The target was an acyl carrier protein from *Cryobacterium*, or one domain of it, a member of a family in which the serine of a conserved Asp-Ser-Leu motif carries the phosphopantetheine arm that holds growing acyl chains.

Target sequence: MNEQDARAAVHAAIGQVAPDVDTEDLVETSRLRQDLELDSLDFLRLIETISQATGVDVPERDYTQVSTVKGLVEYVAAHG

The binder was a nanobody (VHH) of 116 residues, and each design was made by swapping residues in the best one so far, called the template.

Starting nanobody: QVQLQESGGGLVQAGGSLRLSCVASGRTLGTRLMVWFRQAPGKERKFVAAIQRGGTLYAESVKGRFTISRDNAKNTVHLQMNSLKPEDTAVYYCHSFESKTLRDYWGKGTQVTVSS

This is the structural model for those sequences.
Amino acid sequence: MNEQDARAAVHAAIGQVAPDVDTEDLVETSRLRQDLELDSLDFLRLIETISQATGVDVPERDYTQVSTVKGLVEYVAAHG
Amino acid sequence: QVQLQESGGGLVQAGGSLRLSCVASGRTLGTRLMVWFRQAPGKERKFVAAIQRGGTLYAESVKGRFTISRDNAKNTVHLQMNSLKPEDTAVYYCHSFESKTLRDYWGKGTQVTVSS
Repeated sequence: MNEQDARAAVHAAIGQVAPDVDTEDLVETSRLRQDLELDSLDFLRLIETISQATGVDVPERDYTQVSTVKGLVEYVAAHG
Repeated sequence: QVQLQESGGGLVQAGGSLRLSCVASGRTLGTRLMVWFRQAPGKERKFVAAIQRGGTLYAESVKGRFTISRDNAKNTVHLQMNSLKPEDTAVYYCHSFESKTLRDYWGKGTQVTVSS
């Protein structure tokens, strides 16, 4: 999937999981846990939401690759 | 520090049920995030279900069939697995996250085999 479509899917998923986050102001280098303040359950919910929306699964060994908005967008683009 | 031990796995026919248990020692589970993962033969370890104060979460592939629960009196987390399918065949792992690393304490796993 192209990066623009992957970014849109990721931003939509973030908006679903964390409705207080303004995705228009979302910085790509933002860390999901530390900067967006997603707790561990929110992170798991985000991964599952993206799987449902895009068909892209993130296995546990790859969780460290998707710790930022940019990392997640790149992962979805590469695997979607 | 924390030791997690899974049990309750086994061989079951499709459509059957199993109840997995994960007993913690060394520390009280409390309201910590506890997660079940599974690893099917030749596949990566994947999320199944999670429980924390304030909620539960399920992978879509198990939603409606599996139920995660916690028994703090016994320091145990359970995974009730109903309507089992051959694709549920995997080693099931219990996991406790520390918030910053996503990698903290893992059990040794319990084998679930669902025959057709």

Residues were counted sequentially along each chain, not by an antibody numbering scheme. The starting nanobody sat over the motif serine, Ser40 of the target, and the helix that follows it. This surface is mixed: target Leu41 and Leu44 offer greasy patches, while Arg45, Asp57, Glu60 and Arg61 surround them with charge. Binder Leu33, Val35, Phe47 and Leu57 covered the serine and the leucines. At the edge, binder Glu44 paired with target Arg61 and binder Lys46 with target Asp57, while binder Phe37 and Trp106 lay against target Glu60. Every structure, contact and effect on binding described here is a presumably reasonable estimate from a structure prediction model, and none was measured.

The first design carried A50S/L57I/S99A/R103P. In the template, Leu57 in CDR2 rested against target Leu41, Leu44 and Arg45. Ala50 only grazed the two leucines, Ser99 in CDR3 brushed target Arg33, and Arg103 had no steady contact. The predicted effect was strongly negative, and the starting nanobody remained the template. The model no longer placed the binder with confidence, so no new contacts could be read. Proline restricts the backbone, and R103P may have disturbed CDR3, but the four swaps were not separated.

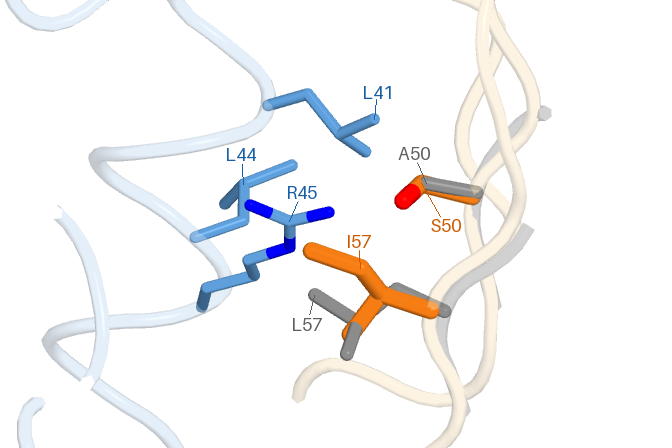
Close-up of L57I and A50S beside target Leu41, Leu44 and Arg45, with the old side chains in gray, the new ones in orange and the target's residues in blue. The close-ups each come from a single predicted structure, whose polar contacts are dashed; the text follows the consensus of the predictions, so the two can differ.

Next came F97K/E98I, two neighboring swaps in CDR3. Phe97 had lightly touched target Ser40 and Leu44, whereas Glu98 had no steady contact. This design was inferior to the template by the predicted score and was set aside. Again the binding pose was uncertain. A charged lysine is a poor partner for a leucine such as Leu44, which may have contributed, though E98I could equally have mattered.

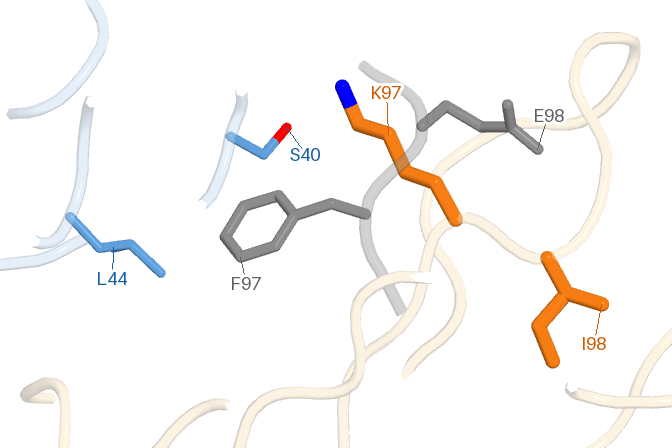
Close-up of F97K and E98I, with target Ser40 and Leu44 drawn.

The same CDR3 position was revisited in F97L/R103K, which replaced the aromatic ring with a smaller greasy side chain and exchanged one positive charge for another. Phe97 still had its light touch on target Ser40 and Leu44, and Arg103 still reached nothing steadily. The design ranked higher than the template, and both swaps were carried forward. Leu97 kept only a slight contact with Ser40, and Lys103 made none, so the contacts did not explain the gain.

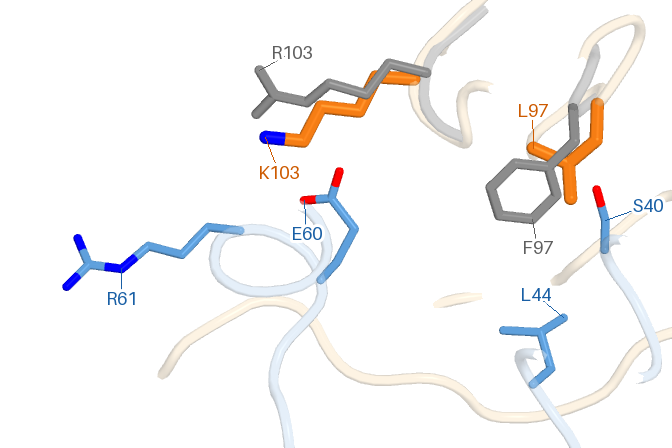
Close-up of F97L and R103K, with target Ser40, Leu44, Glu60 and Arg61 drawn.

L57N/K100R then paired a CDR2 swap with one in CDR3. Leu57 lay against target Leu41, Leu44 and Arg45, and Lys100 had no steady partner. By the predicted score the result was far inferior, and the template did not change. The model lost confidence in the pose. Asparagine is polar and a weak substitute for leucine beside two target leucines, a likely though unisolated cause.

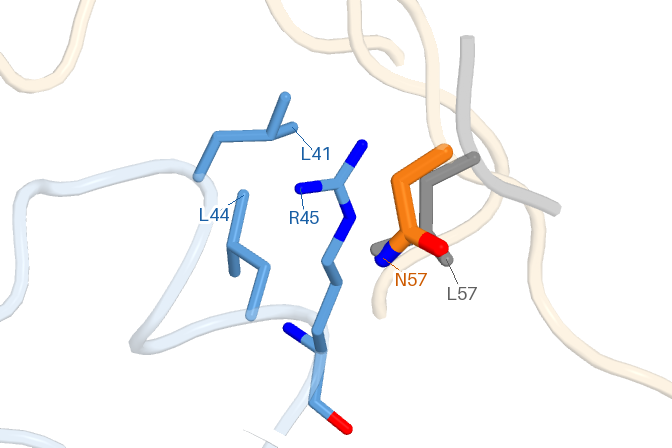
Close-up of L57N, with target Leu41, Leu44 and Arg45 drawn.

K103A was tested alone, trimming a long charged side chain to a methyl group. Lys103, near the end of CDR3, had no steady contact with the target. The predicted effect was close to neutral, and the template kept its lysine. Ala103 touched nothing either, which suggests that this side chain contributed little to the modelled interface.

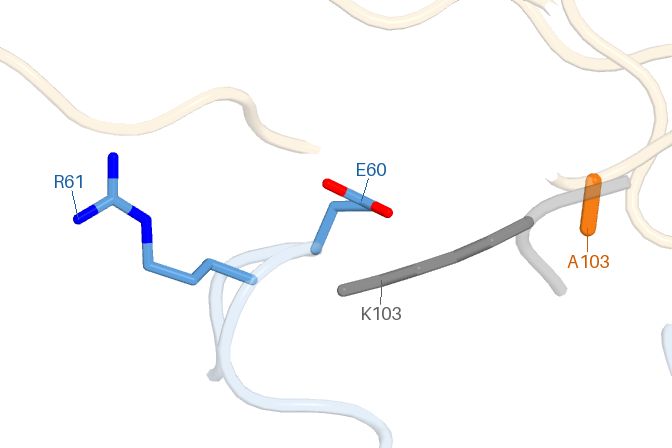
Close-up of K103A, with target Glu60 and Arg61 drawn.

L33T/V35S/A59Y/L102Y changed all three binding loops. Leu33 in CDR1 covered target Ser40 and Leu41, and Val35 sat against Leu44. Ala59 in CDR2 only skimmed target Glu48, and Leu102 in CDR3 lacked a steady contact. This design ranked far lower than the template, which was retained. No reliable pose remained to compare. L33T and V35S together made the CDR1 surface facing the target leucines more polar, a plausible cause, but the two added tyrosines may also have interfered.

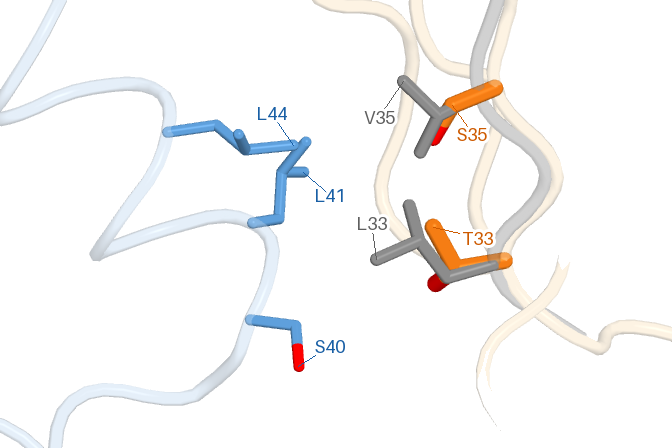
Close-up of L33T and V35S laid onto the earlier design's pose, with target Ser40, Leu41 and Leu44 drawn.

L57K/S99K/K100S/L102I followed. Leu57 was still in contact with target Leu41, Leu44 and Arg45, while Ser99, Lys100 and Leu102 had no steady contacts. The predicted effect was strongly negative, so none of these swaps was kept. The pose was not confident. Lysine at position 57 would bring a positive charge toward target Arg45, and repulsion between like charges is one probable reason, although the other three swaps cannot be excluded.

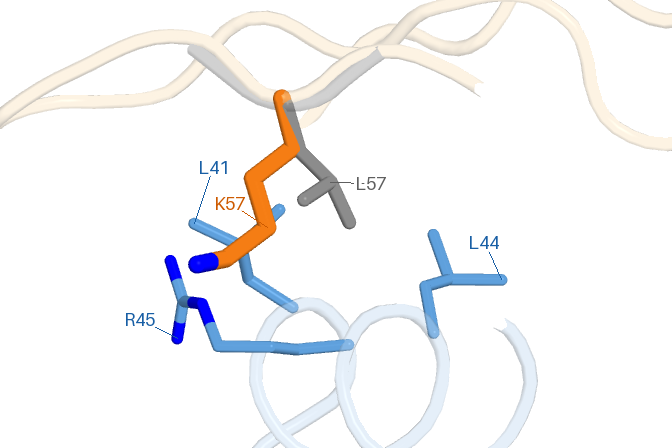
Close-up of L57K laid onto the earlier design's pose, with target Leu41, Leu44 and Arg45 drawn.

L33I/G55P/K100Y/L102I combined changes in all three loops. Leu33 covered target Ser40 and Leu41, while Gly55, Lys100 and Leu102 had no steady contacts. The design was superior to the template by the predicted score, and all four swaps were carried forward. Ile33 kept its predecessor's contacts, Pro55 now met Leu41, and Ile102 grazed target Glu60. Tyr100 changed most: it reached target Leu32, Arg33, Ser40, Phe43 and Ser67, and its side chain hydrogen-bonded to the backbone of Arg33 and Leu38. Binder Leu97 also settled against Ser40 with a backbone hydrogen bond, and binder Arg45 formed a salt bridge with target Glu60, while binder Gln52 left Leu41. An aromatic ring with a hydroxyl can make both greasy and polar contacts, so K100Y probably helped, though its share was not isolated.

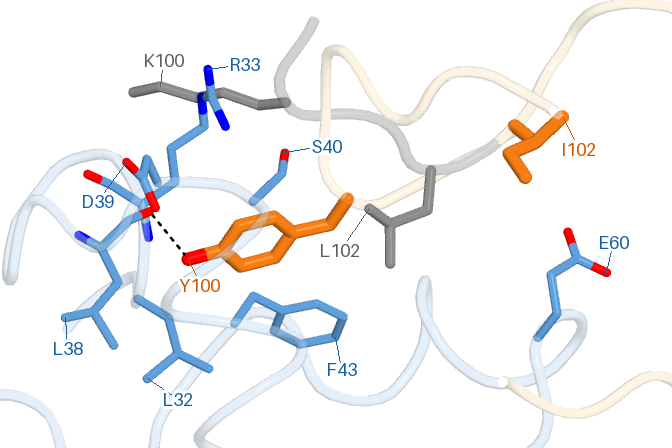
Close-up of K100Y and L102I with the old binder laid onto the new pose, and target Leu32, Arg33, Leu38, Asp39, Ser40, Phe43 and Glu60 drawn.

L57I/T101V made two conservative changes. Leu57 touched target Leu41, Leu44 and Arg45, and Thr101 in CDR3 lay against target Thr64. The design ranked higher, and both swaps joined the template. Ile57 and Val101 kept the same partners as the residues they replaced, so the contact pattern gave no explanation. L57I had also been part of the first design, which suggests that the isoleucine was not what had harmed it.

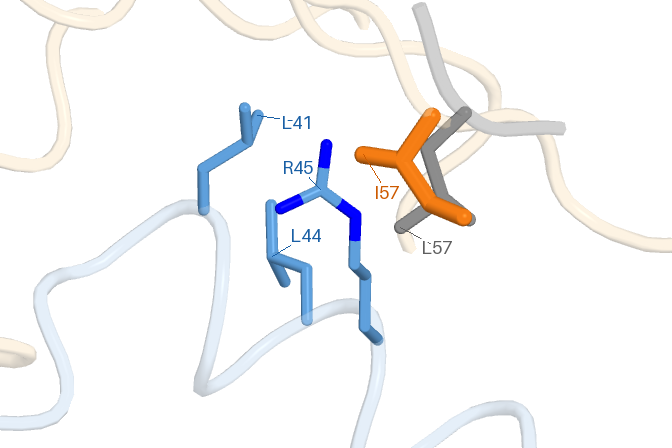
Close-up of L57I, with target Leu41, Leu44 and Arg45 drawn.

P55G/E98R restored the original glycine in CDR2 and reversed a charge in CDR3. Pro55 rested on target Leu41, and Glu98 used its backbone to hydrogen-bond to target Arg33. The predicted effect was strongly negative, and the template kept Pro55 and Glu98. Gly55 merely grazed Leu41, while Arg98 retained the backbone hydrogen bond. Placing a positive side chain near target Arg33 may have been unfavorable, but the lost proline contact is an equally open explanation.

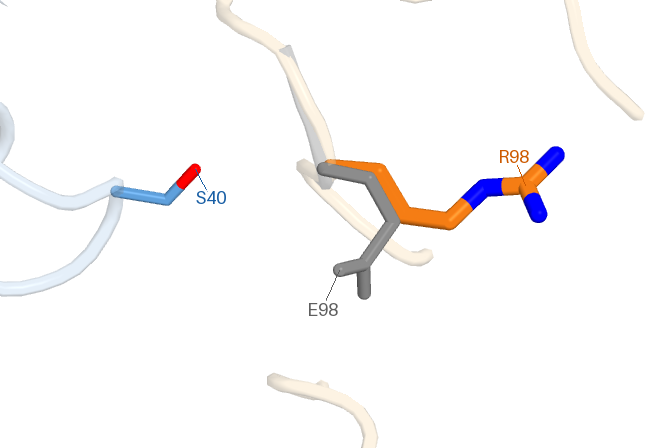
Close-up of E98R, with target Ser40 drawn.

A59P was a single swap in CDR2. Ala59 made only a glancing contact with target Glu48. On its own, the proline was superior by the predicted score, and it was carried forward. Pro59 still only skimmed Glu48, but binder Phe47 now also rested against target Ile47. Proline's restricted backbone may have helped hold this region in place, an inference the contacts neither prove nor exclude.

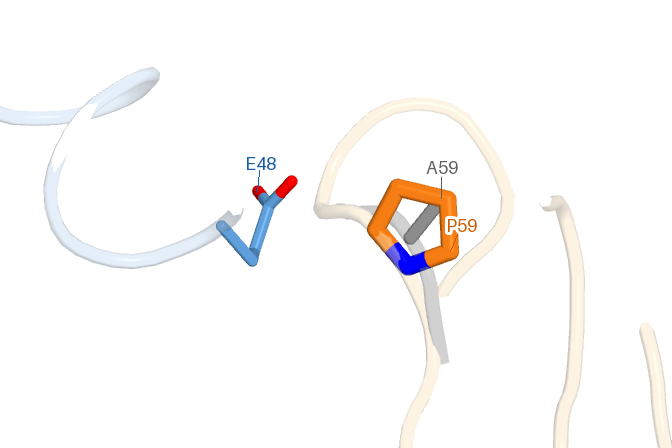
Close-up of A59P, with target Glu48 drawn.

L97F/I102L exchanged greasy residues for greasy residues in CDR3. Leu97 held target Ser40 through a backbone hydrogen bond and lay against Ser40, Leu44 and Tyr63, and Ile102 rested on target Glu60. The design ranked far lower, and the template stood. Phe97 gained Phe43 but lost its hydrogen bond to Ser40, which binder Ser99 now made through its own backbone. Tyr100 left Ser67 for Leu38, Val101 lost Thr64, and Leu102 stayed on Glu60. The larger ring at position 97 may have pushed the loop out of its preferred arrangement, with I102L an unresolved second factor.

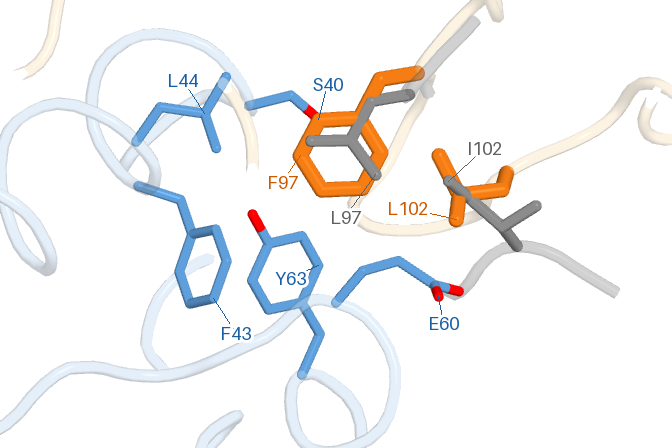
Close-up of L97F and I102L, with target Ser40, Phe43, Leu44, Glu60 and Tyr63 drawn.

I57W/S99M enlarged one side chain in CDR2 and another in CDR3. Ile57 filled the space beside target Leu41, Leu44 and Arg45, and Ser99 brushed Arg33 and Ser40. By the predicted score this design was far inferior, and the template was unchanged. Trp57 kept only Arg45, and Met99 only a light touch on Ser40. The bulky indole was probably too large to sit against both leucines, though S99M was not tested separately.

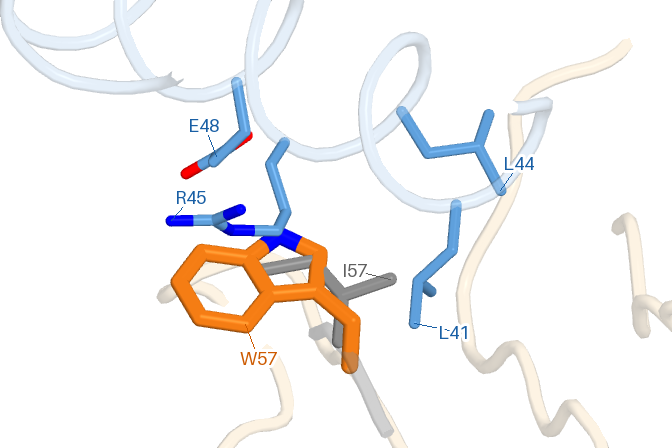
Close-up of I57W, with target Leu41, Leu44, Arg45 and Glu48 drawn.

I51V/Y58W/L97D/Y100F altered four positions. Ile51 and Tyr58 made slight contacts with target Leu41 and Glu48, respectively. Leu97 held Ser40 and rested on Leu44 and Tyr63, while Tyr100 spanned Leu32, Arg33, Ser40, Phe43 and Ser67 and hydrogen-bonded to the backbone of Arg33 and Leu38. The predicted effect was strongly negative, and no swap was kept. Asp97 merely grazed Ser40, and Phe100 shifted to Ser40, Leu44 and Tyr63. Val51 lost its contact, Trp58 kept its slight one, and binder Glu60 and Ile102 lost theirs with target Gln52 and Glu60. Phenylalanine lacks the hydroxyl needed for Tyr100's hydrogen bonds, a likely contributor alongside the charge introduced by L97D.

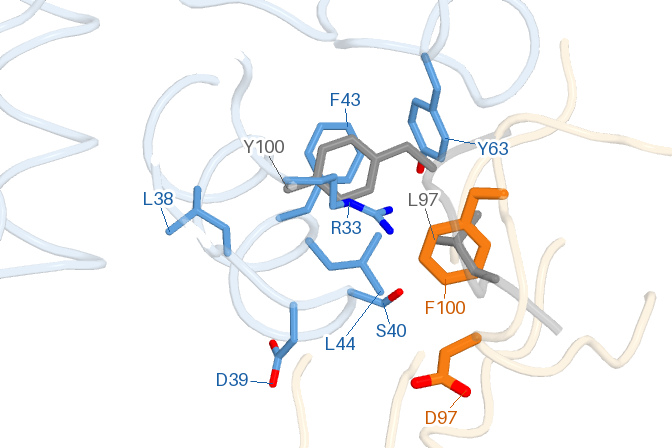
Close-up of Y100F and L97D, with target Arg33, Leu38, Asp39, Ser40, Phe43, Leu44 and Tyr63 drawn.

I33T/I57M/S99E/I102D also changed four positions. Ile33 covered target Ser40 and Leu41, Ile57 met Leu41, Leu44 and Arg45, Ser99 grazed Arg33 and Ser40, and Ile102 lay on Glu60. The design scored about level with the template, which was kept. Thr33 held only Ser40, Met57 exchanged Leu44 for Glu48, and Glu99 and Asp102 had no steady contacts. Tyr100 lost Leu32 and both side-chain hydrogen bonds. Binder Gln52, however, gained a hydrogen bond to target Asp39 and a contact with Leu41, which may have offset part of the loss.

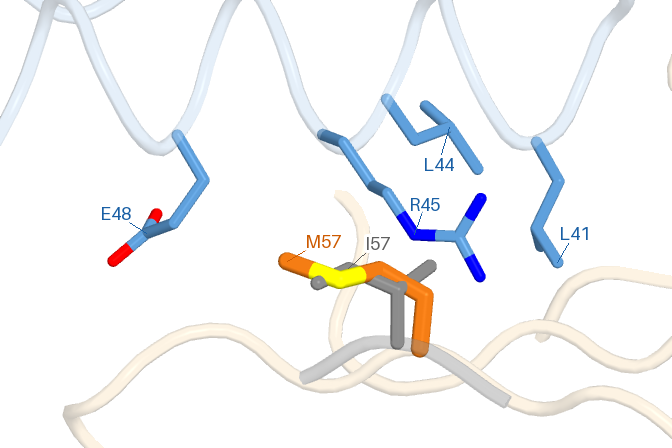
Close-up of I57M, with target Leu41, Leu44, Arg45 and Glu48 drawn.

Y58H/Y100L replaced two tyrosines. Tyr58 skimmed target Glu48, while Tyr100 had its broad set of contacts and its hydrogen bonds to the backbone of Arg33 and Leu38. This design ranked far lower than the template. His58 still skimmed Glu48, but Leu100 kept only Phe43 and Ser67, and Ile57 lost Leu41. Leucine has neither an aromatic ring nor a hydroxyl, which probably accounts for much of the lost contact, though Y58H was changed at the same time.

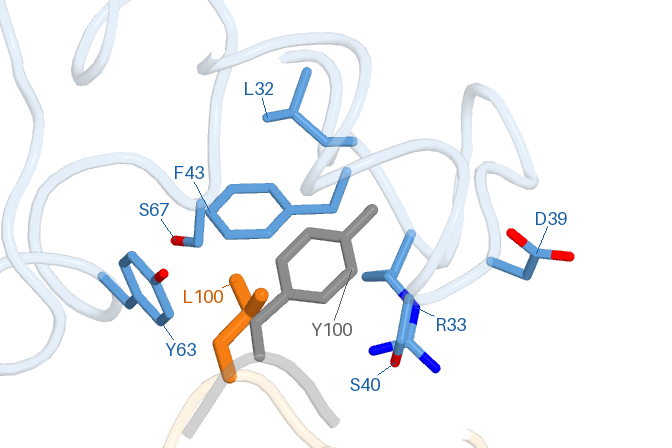
Close-up of Y100L, with target Leu32, Arg33, Asp39, Ser40, Phe43, Tyr63 and Ser67 drawn.

The best design was therefore the template that A59P had completed. It differed from the starting nanobody by L33I/G55P/L57I/A59P/F97L/K100Y/T101V/L102I/R103K, ranked far higher by the predicted score, and had a confidently modelled interface.

Final nanobody: QVQLQESGGGLVQAGGSLRLSCVASGRTLGTRIMVWFRQAPGKERKFVAAIQRGPTIYPESVKGRFTISRDNAKNTVHLQMNSLKPEDTAVYYCHSLESYVIKDYWGKGTQVTVSS

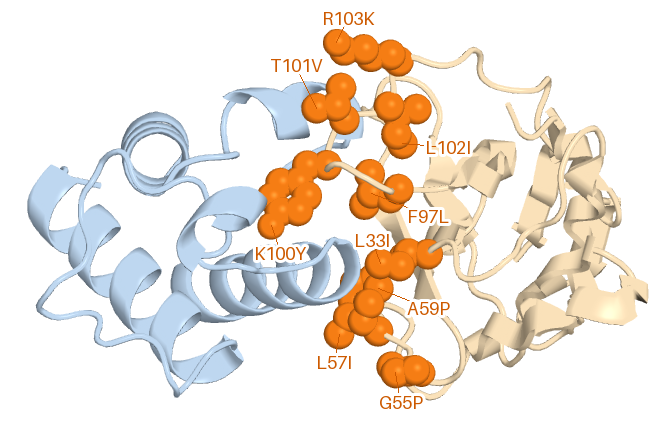
The whole final complex, with the target in pale blue, the binder in pale orange and the side chains that differ from the start shown as orange spheres.

Taken together, the predictions favored a binder that covers target Leu41 and Leu44 with medium-sized greasy side chains. Position 57 carried much of this contact and was best served by isoleucine. Designs with asparagine, lysine or tryptophan there fell far behind, although always with other swaps, and methionine was tolerated in one combination. In CDR1, isoleucine at 33 and valine at 35 suited the same patch, but threonine at 33 was also tolerated once, so that preference is weaker.

In CDR3, the predictions favored leucine at 97, close to target Ser40, Leu44 and Tyr63. Lysine, aspartate and phenylalanine there all appeared in lower-ranked designs, none tested alone. Tyrosine at 100 combined an aromatic surface with hydrogen bonds to the target backbone, and designs replacing it with phenylalanine or leucine ranked far lower. Those hydrogen bonds were not strictly required, since one design lost them and scored about the same. Position 103 made no steady contact and accepted lysine or alanine alike.

Proline at 59 was favored on its own evidence, and proline at 55 only as part of combinations. On the framework, Glu44, Arg45 and Lys46 matched target Arg61, Glu60 and Asp57 in charge, while Phe37, Phe47 and Trp106 added aromatic contacts. None of these was varied, so keeping them is a cautious choice, not a tested rule. The main things to avoid were polar, charged or very bulky side chains at 57, and the loss of tyrosine at 100.